# Reading a minibinder interface with a Sigma-70 family sigma factor

The starting design was an 80-residue minibinder that lay with its second and third helices against an RNA polymerase sigma factor (Sigma-70 family) from Propionibacteriales. All structures and binding effects here were computed, and none is an experimental result.

Target: MARRRDFSDWATDNSAPLFRRALLLTGDWHRAEDLVQETLAKLYVSWARVDLDRNATGYAMRTLFHVFVSDRRRRPAEVALVDVVPERPEPGRDLDLRLDLAKILAVLSPQERFVVVSRYLDDLSVEEVARMLGRTRSWVRTTSHRALRRIQTAAPSPLTSSLLT

Starting binder: MPPSFPFSEEDIEEIIREFREFKRKHPKKGGVMELFEIMMRYFKKPVKNKGLDDDDDDYDDYLEDFFHLFMKLYKILFLA

Folding the sequences together gives this model.
Amino acid sequence: MARRRDFSDWATDNSAPLFRRALLLTGDWHRAEDLVQETLAKLYVSWARVDLDRNATGYAMRTLFHVFVSDRRRRPAEVALVDVVPERPEPGRDLDLRLDLAKILAVLSPQERFVVVSRYLDDLSVEEVARMLGRTRSWVRTTSHRALRRIQTAAPSPLTSSLLT
Amino acid sequence: MPPSFPFSEEDIEEIIREFREFKRKHPKKGGVMELFEIMMRYFKKPVKNKGLDDDDDDYDDYLEDFFHLFMKLYKILFLA
Repeated sequence: MARRRDFSDWATDNSAPLFRRALLLTGDWHRAEDLVQETLAKLYVSWARVDLDRNATGYAMRTLFHVFVSDRRRRPAEVALVDVVPERPEPGRDLDLRLDLAKILAVLSPQERFVVVSRYLDDLSVEEVARMLGRTRSWVRTTSHRALRRIQTAAPSPLTSSLLT
Repeated sequence: MPPSFPFSEEDIEEIIREFREFKRKHPKKGGVMELFEIMMRYFKKPVKNKGLDDDDDDYDDYLEDFFHLFMKLYKILFLA
């Protein structure tokens, strides 16, 4: 009815935010494109059931999470029938900065990366991330703490005084 | 016991000053890793640095505060 947008229009408006998140998660332009493409294909399949008036973006981010952490995209025939093309990525300095941040996150597993970005870049609470991902608060806390320790452990040792006054 | 926040206000001011100096010298570099490295130098270690004993929960909270500040500075310094 009037509350349901055409998927193509929605995807055009929302592929850039999805790509920016995918770039942080994957750390690689082409993997980010693939991740967004798979996410959009899954959204297309479920489009009639998505409540566009309230939380299509939240649903899209949950779908992105599922695709990213599973990395077991089954080559389903229904995905091949989708004629949705990922919309143009957003080029420029913002993407370069996200790739730079992604380097810090590179030591993390996919689940850890998603949690860290959600908790600390998007400022979502433990409870909000748990609800969004369909996980317990304990799982989110444990995953978050493990991730931060891995980033800290991977941080470079103090360099020679070339950077220090 | 341990501080509830790993950085003093003076530390935060110094971090921002060092980062702005870096950007003035290297305006074309993104600087996200450099901000992280600067912050690591000011990061206060827990007073009871015993490794992985029963202090792990407090240390995890301390490390969370580090990352909250890092991401806030990232947004302010790069995305504003």

The binder's Val32, Met33, Phe36, Leu63, Phe67, Phe70, Met71 and Tyr74 covered a largely hydrophobic target surface that included Leu101, Ile104, Tyr120, Leu121, Leu148 and Ile151. Around it, binder Asp56 and Asp60 formed salt bridges with target Arg149, binder Glu64 with target Arg119, and binder Lys75 with target Asp123. Each trial altered the incumbent, the best binder so far, and was compared with it.

## The helical faces and their connecting loop

In trial 1, p.Leu63Lys + p.Phe70Pro was predicted to impair binding severely. Leu63 had rested against target Leu148, Arg149 and Gln152, and Phe70 against target Leu101 and Ile104. No reliable pose emerged. A positive charge beside the arginine and a helix-breaking proline were both plausible causes.

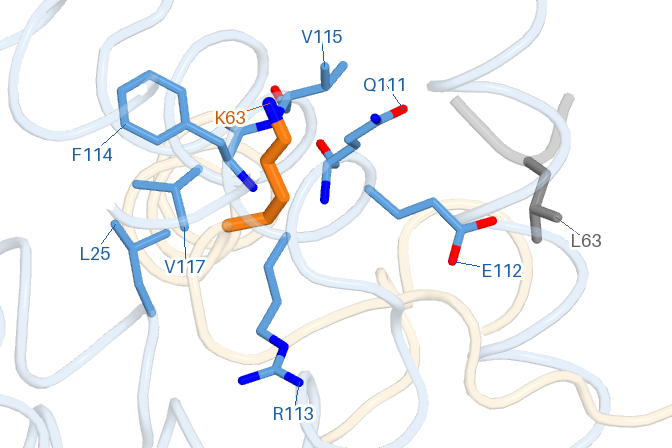
p.Leu63Lys laid onto the earlier pose, with the old side chain gray, the new one orange, and target residues including Gln111, Glu112 and Arg113 blue. Here and below, any dashes link polar atoms that lie close in one sampled model; the text follows the consensus of the predictions, so the two can differ.

Trial 2, p.Val32Glu + p.Phe43Met, was strongly disfavored by the calculation. Val32 had lain against target Asp100 and Leu101, while Phe43 only grazed target Gln152. The variant could not be placed with confidence; repulsion between glutamate and Asp100 may have contributed.

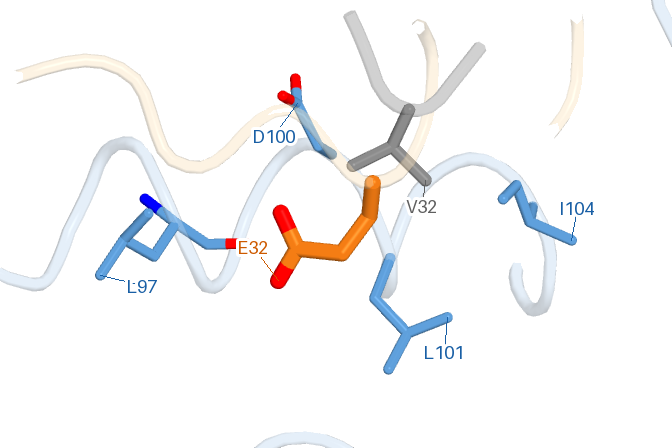
p.Val32Glu beside target Leu97, Asp100, Leu101 and Ile104.

The change in trial 3, p.Leu79Trp, was expected to reduce affinity. Leu79 had only brushed target Asp94 and Arg98, yet the pose became uncertain. The bulky indole may have fitted this edge poorly, though such faint contacts explained little.

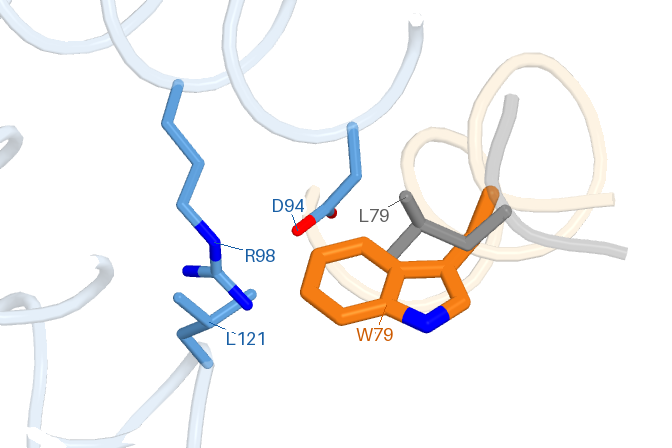
p.Leu79Trp with target Asp94, Arg98 and Leu121.

Trial 4 introduced p.Asp54Glu, which was predicted to improve binding. Asp54, in the loop before helix 3, had no steady target contact. Glu54 hydrogen-bonded through its backbone to target Arg149, while binder Asp56 lost its salt bridge to that arginine. The gain may therefore have reflected a better-seated loop. This variant became the incumbent.

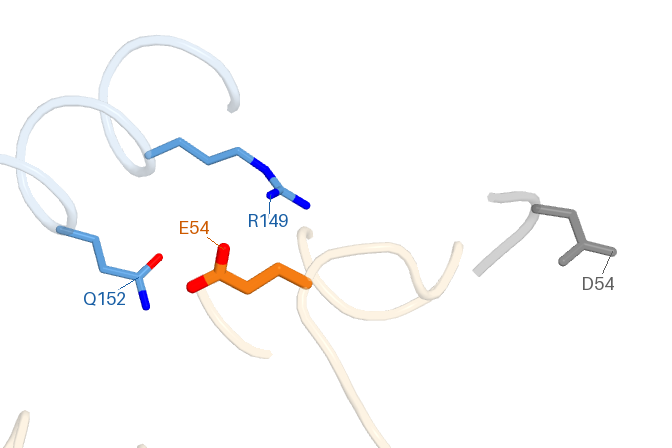
p.Asp54Glu near target Arg149 and Gln152, with the old binder laid onto the new pose.

For p.Glu34Asn, in trial 5, the computed effect was highly unfavorable. Neither side chain at this helix 2 position steadily touched the target, but the pose shifted and binder Tyr59 no longer lay against target Gln152. Asparagine suits helices less well than glutamate, so the effect may have passed through the binder's fold.

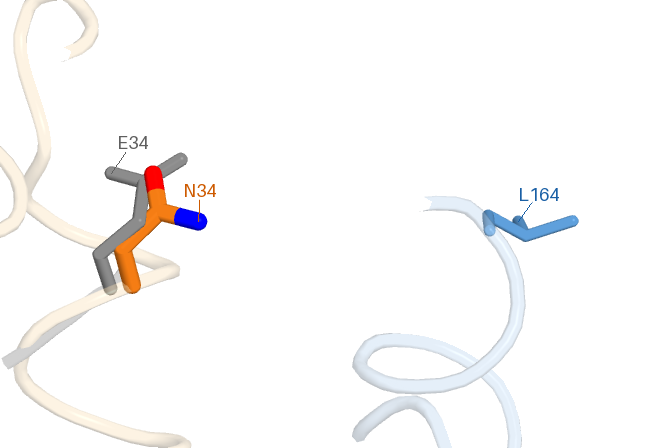
p.Glu34Asn with target Leu164.

## Helix 3 and the target's arginines

Trial 6, p.Glu64Arg + p.Phe70Ala, was predicted to weaken binding greatly. Glu64 had paired with target Arg119 and hydrogen-bonded to target Tyr120. Arginine reversed that charge, while alanine removed the ring covering target Leu101 and Ile104. Either could explain why no dependable pose was found.

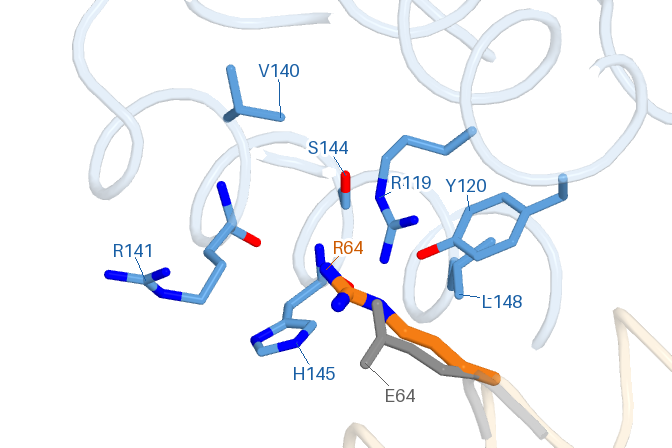
p.Glu64Arg laid onto the earlier pose, among target Arg119, Tyr120, His145 and Leu148.

The calculation heavily disfavored p.Leu63Glu + p.Met71Arg in trial 7. Leu63 had covered target Leu148, and Met71 had nestled among target Leu101, Tyr120 and Leu121. The variant lacked a trustworthy pose, perhaps because burying charges on these greasy surfaces would cost them their hydration.

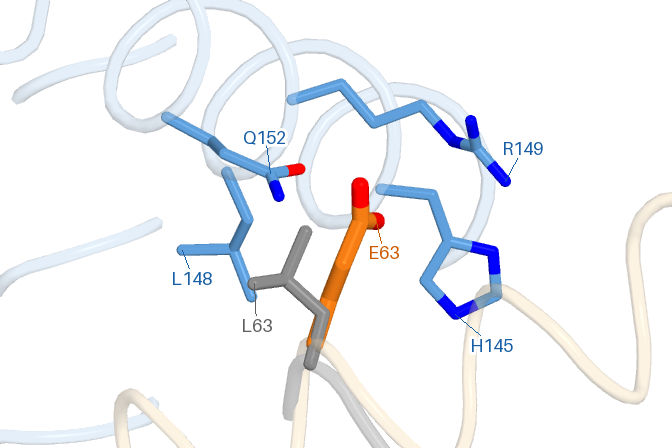
p.Leu63Glu laid onto the earlier pose, beside target His145, Leu148, Arg149 and Gln152.

In trial 8, p.Asp60Thr + p.Tyr74Val was expected to reduce affinity sharply. Thr60 still touched target His145 but could not replace the aspartate's salt bridge with target Arg149. Val74 lost the tyrosine's contact with target Leu101. Both losses probably mattered, in unknown proportion.

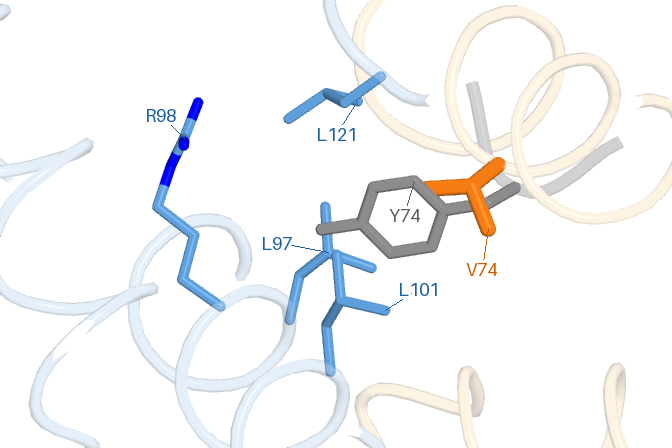
p.Tyr74Val with target Leu97, Arg98, Leu101 and Leu121.

Trial 9 combined p.Asp60Glu + p.Leu63Met and was computed to be very unfavorable. Asp60 had engaged target His145 and Arg149, with Leu63 alongside on target Leu148. Although charge and hydrophobicity were preserved, no reliable pose remained, suggesting that side-chain length and shape mattered here too.

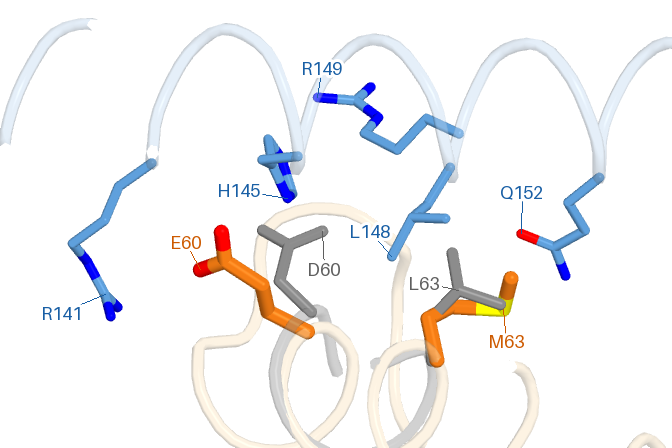
p.Asp60Glu + p.Leu63Met with target His145, Leu148, Arg149 and Gln152.

A large impairment of binding was predicted for trial 10, p.Glu37Thr + p.Tyr59Gln. Thr37 only skimmed target Pro156, where glutamate had rested. Tyr59 had lain against target Arg149 and Gln152, hydrogen-bonding to the latter, whereas Gln59 merely brushed target His145. Binder Glu54 and Asp60 also lost their bonds to Arg149, so the ring may have helped organize this patch.

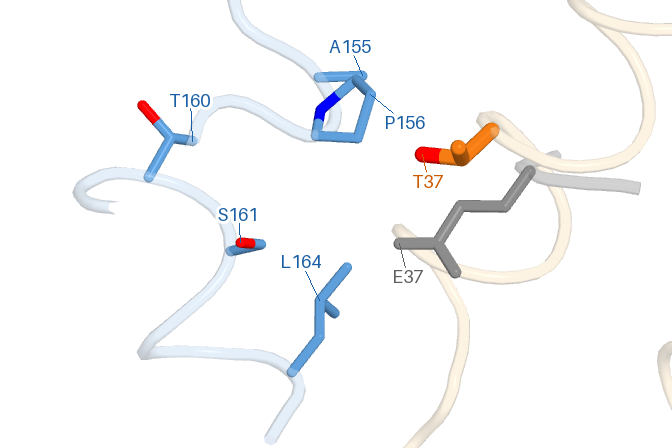
p.Glu37Thr near target Ala155, Pro156, Thr160 and Ser161.

## Aromatic side chains and the periphery

Trial 11, p.Gly31Arg + p.Phe70Trp, was disfavored by the calculation. Arg31, like glycine, scarcely reached target Asp100, and Trp70 retained the contacts with target Leu101 and Ile104. However, binder Val32 replaced binder Phe36 against Ile104, and binder Glu64 lost contact with target Leu148. The larger ring may have displaced its neighbors, though its effect was not isolated.

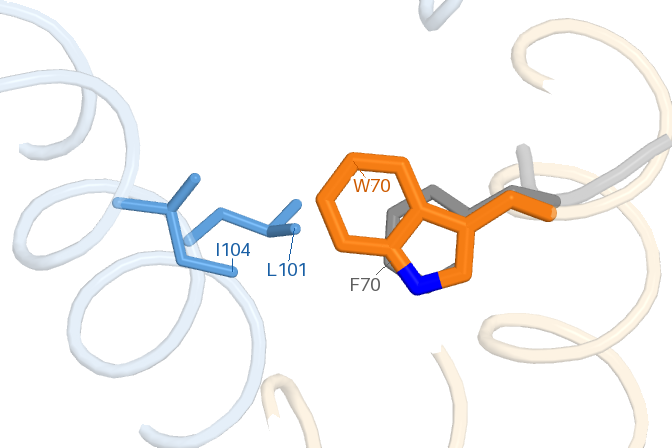
p.Phe70Trp with target Leu101 and Ile104.

Made alone in trial 12, p.Tyr59Leu was predicted to weaken binding. Leucine only grazed target Arg149 and gave up the hydrogen bond to target Gln152. Binder Met40, Glu54 and Glu64 also lost interactions with target Gln152, Arg149 and Arg119, respectively. As with glutamine earlier, a smaller side chain apparently could not replace tyrosine's broad ring and hydroxyl.

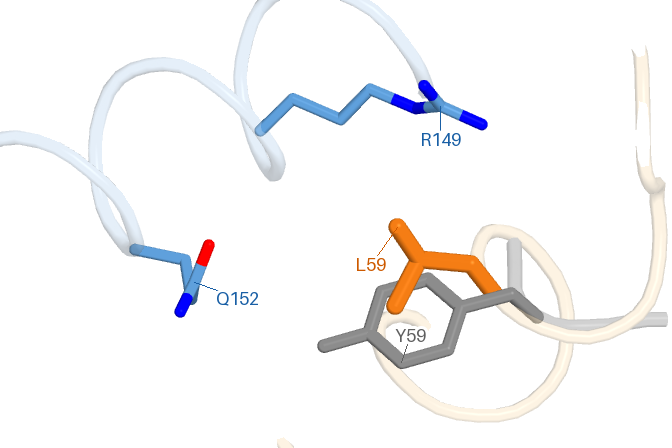
p.Tyr59Leu with target Arg149 and Gln152.

Trial 13, p.Lys25Tyr, was computed to be roughly neutral. Neither residue at this helix 1 position made steady target contact, which probably explained the indifference. The incumbent stayed.

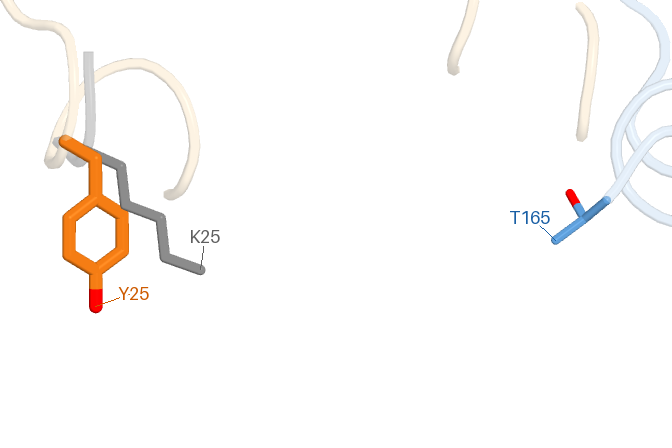
p.Lys25Tyr with target Thr165.

In trial 14, p.Lys44Tyr + p.Phe67Met was expected to enhance affinity. Lys44 on helix 2 had just brushed target Gln152, whereas Tyr44 hydrogen-bonded to it. Flexible, nonpolar Met67 preserved phenylalanine's contacts with target Tyr120, Leu148 and Ile151. Either change could have supplied the gain, and both passed into the new incumbent.

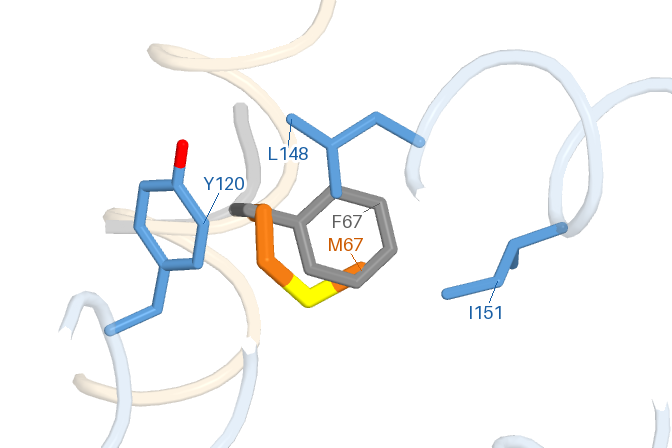
p.Phe67Met with target Tyr120, Leu148 and Ile151.

## The loops and the central helix face

Trial 15, p.Gly30Ala + p.Leu63Ala, was predicted to impair binding greatly. Ala30, in the loop before helix 2, lost glycine's faint contacts with target Leu97 and Asp100. Ala63 still reached target Leu148 but no longer Arg149 or Gln152, and binder Glu54 lost its bond to Arg149. Other contacts rearranged, apparently without compensating for the missing bulk.

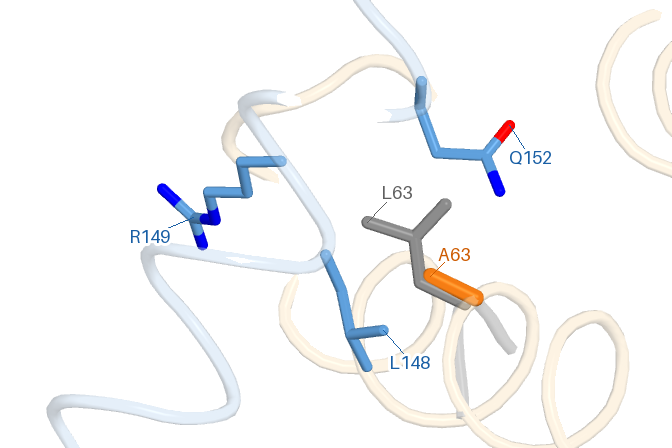
p.Leu63Ala with target Leu148, Arg149 and Gln152.

The calculation favored p.Met1Ser + p.Gly30Arg in trial 16. Position 1 had no steady target contact before or after. Arg30 lay against target Asp96 and Leu97 and formed salt bridges with target Asp96 and Asp100. Binder Met40 gained contact with target Ala155, while binder Val32 left target Leu101. Charge complementarity was the likeliest explanation, though not tested alone, and both changes entered the incumbent.

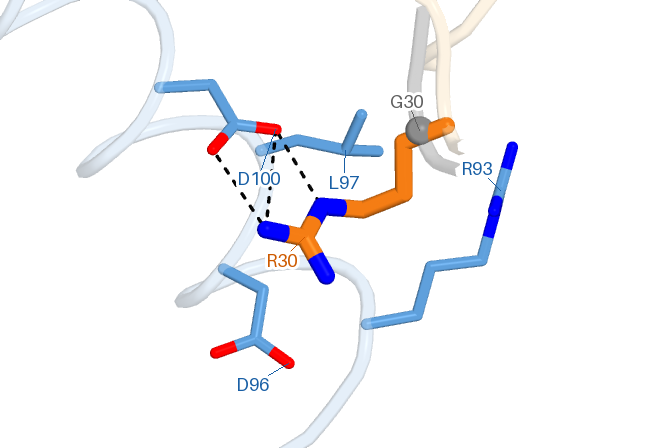
p.Gly30Arg with target Arg93, Asp96, Leu97 and Asp100.

Trial 17, p.Pro2Phe + p.Tyr62Pro, was expected to reduce affinity. Neither position steadily contacted the target, before or after. Binder Asp61 gained a salt bridge with target Arg149, but binder Glu54 and Tyr59 lost their hold on that arginine. Proline may have distorted helix 3 near this patch.

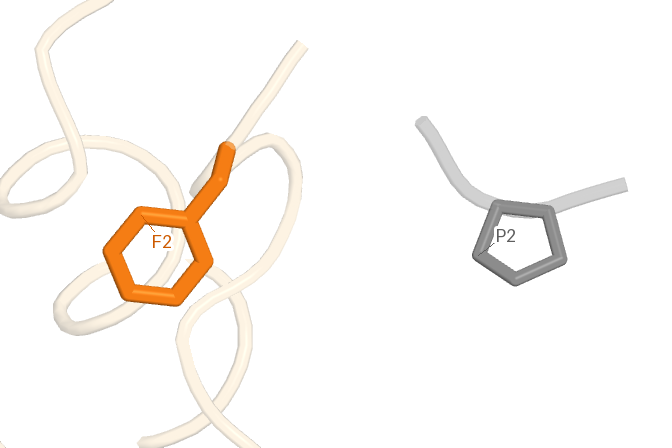
p.Pro2Phe with the old binder laid onto the new pose and no target residue close enough to draw.

With p.Arg30Asn + p.Leu63Met, trial 18 was predicted to weaken binding substantially. Asn30 touched target Leu97 and hydrogen-bonded to target Asp100, but the salt bridges were gone. Met63 retained target Leu148 and Gln152 while losing Arg149, and binder Tyr59 no longer lay against Gln152. Lost charge pairing and poorer fit may both have contributed.

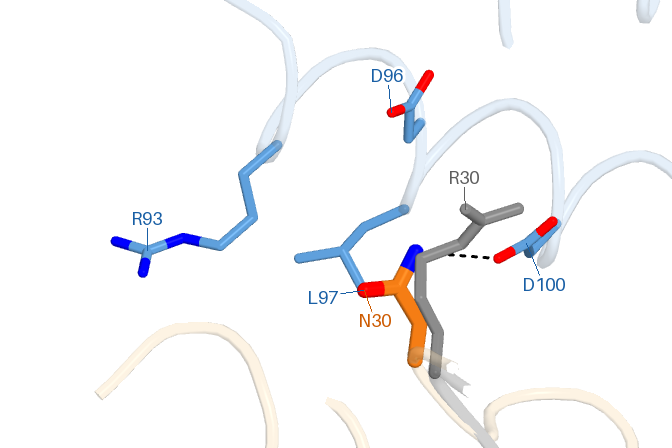
p.Arg30Asn with target Arg93, Asp96, Leu97 and Asp100.

## The whole interface

The best design, from trial 16, carried p.Met1Ser + p.Gly30Arg + p.Lys44Tyr + p.Asp54Glu + p.Phe67Met. It was predicted to bind far better than the start, with a confidently modelled interface. In this model, binder Tyr44 rested against target Gln152 and Pro158, without the hydrogen bond seen in trial 14.

Final binder: SPPSFPFSEEDIEEIIREFREFKRKHPKKRGVMELFEIMMRYFYKPVKNKGLDEDDDDYDDYLEDFMHLFMKLYKILFLA

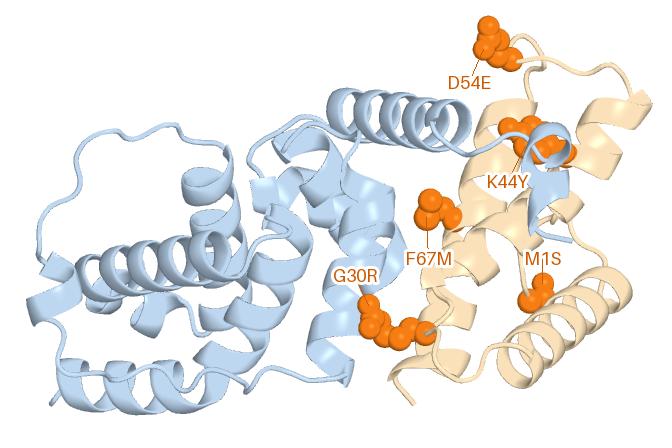
The final complex, with the target pale blue, the binder pale orange, and side chains that differ from the start as orange spheres.

The predictions favored a well-fitted hydrophobic center: binder Leu63 against target Leu148, Phe70 against target Leu101 and Ile104, and Met67 and Met71 against target Tyr120, flanked by binder Val32, Met33, Phe36 and Tyr74. Every variant at 63 or 70 was disfavored, although each included another change.

Around that center, the calculations favored complementary polar groups: binder Arg30 facing target Asp96 and Asp100, binder Asp60 and the Glu54 backbone facing target Arg149, and binder Glu64 facing target Arg119. Near target Gln152 they preferred tyrosine at binder position 59 and, together with Met67, at 44.

The predictions argued against charges on the hydrophobic face, prolines in helix 3, and shrinking or enlarging the side chains at 63 and 70. They also disfavored asparagine at 34 and tryptophan at 79, so even binder positions with little or no target contact called for care.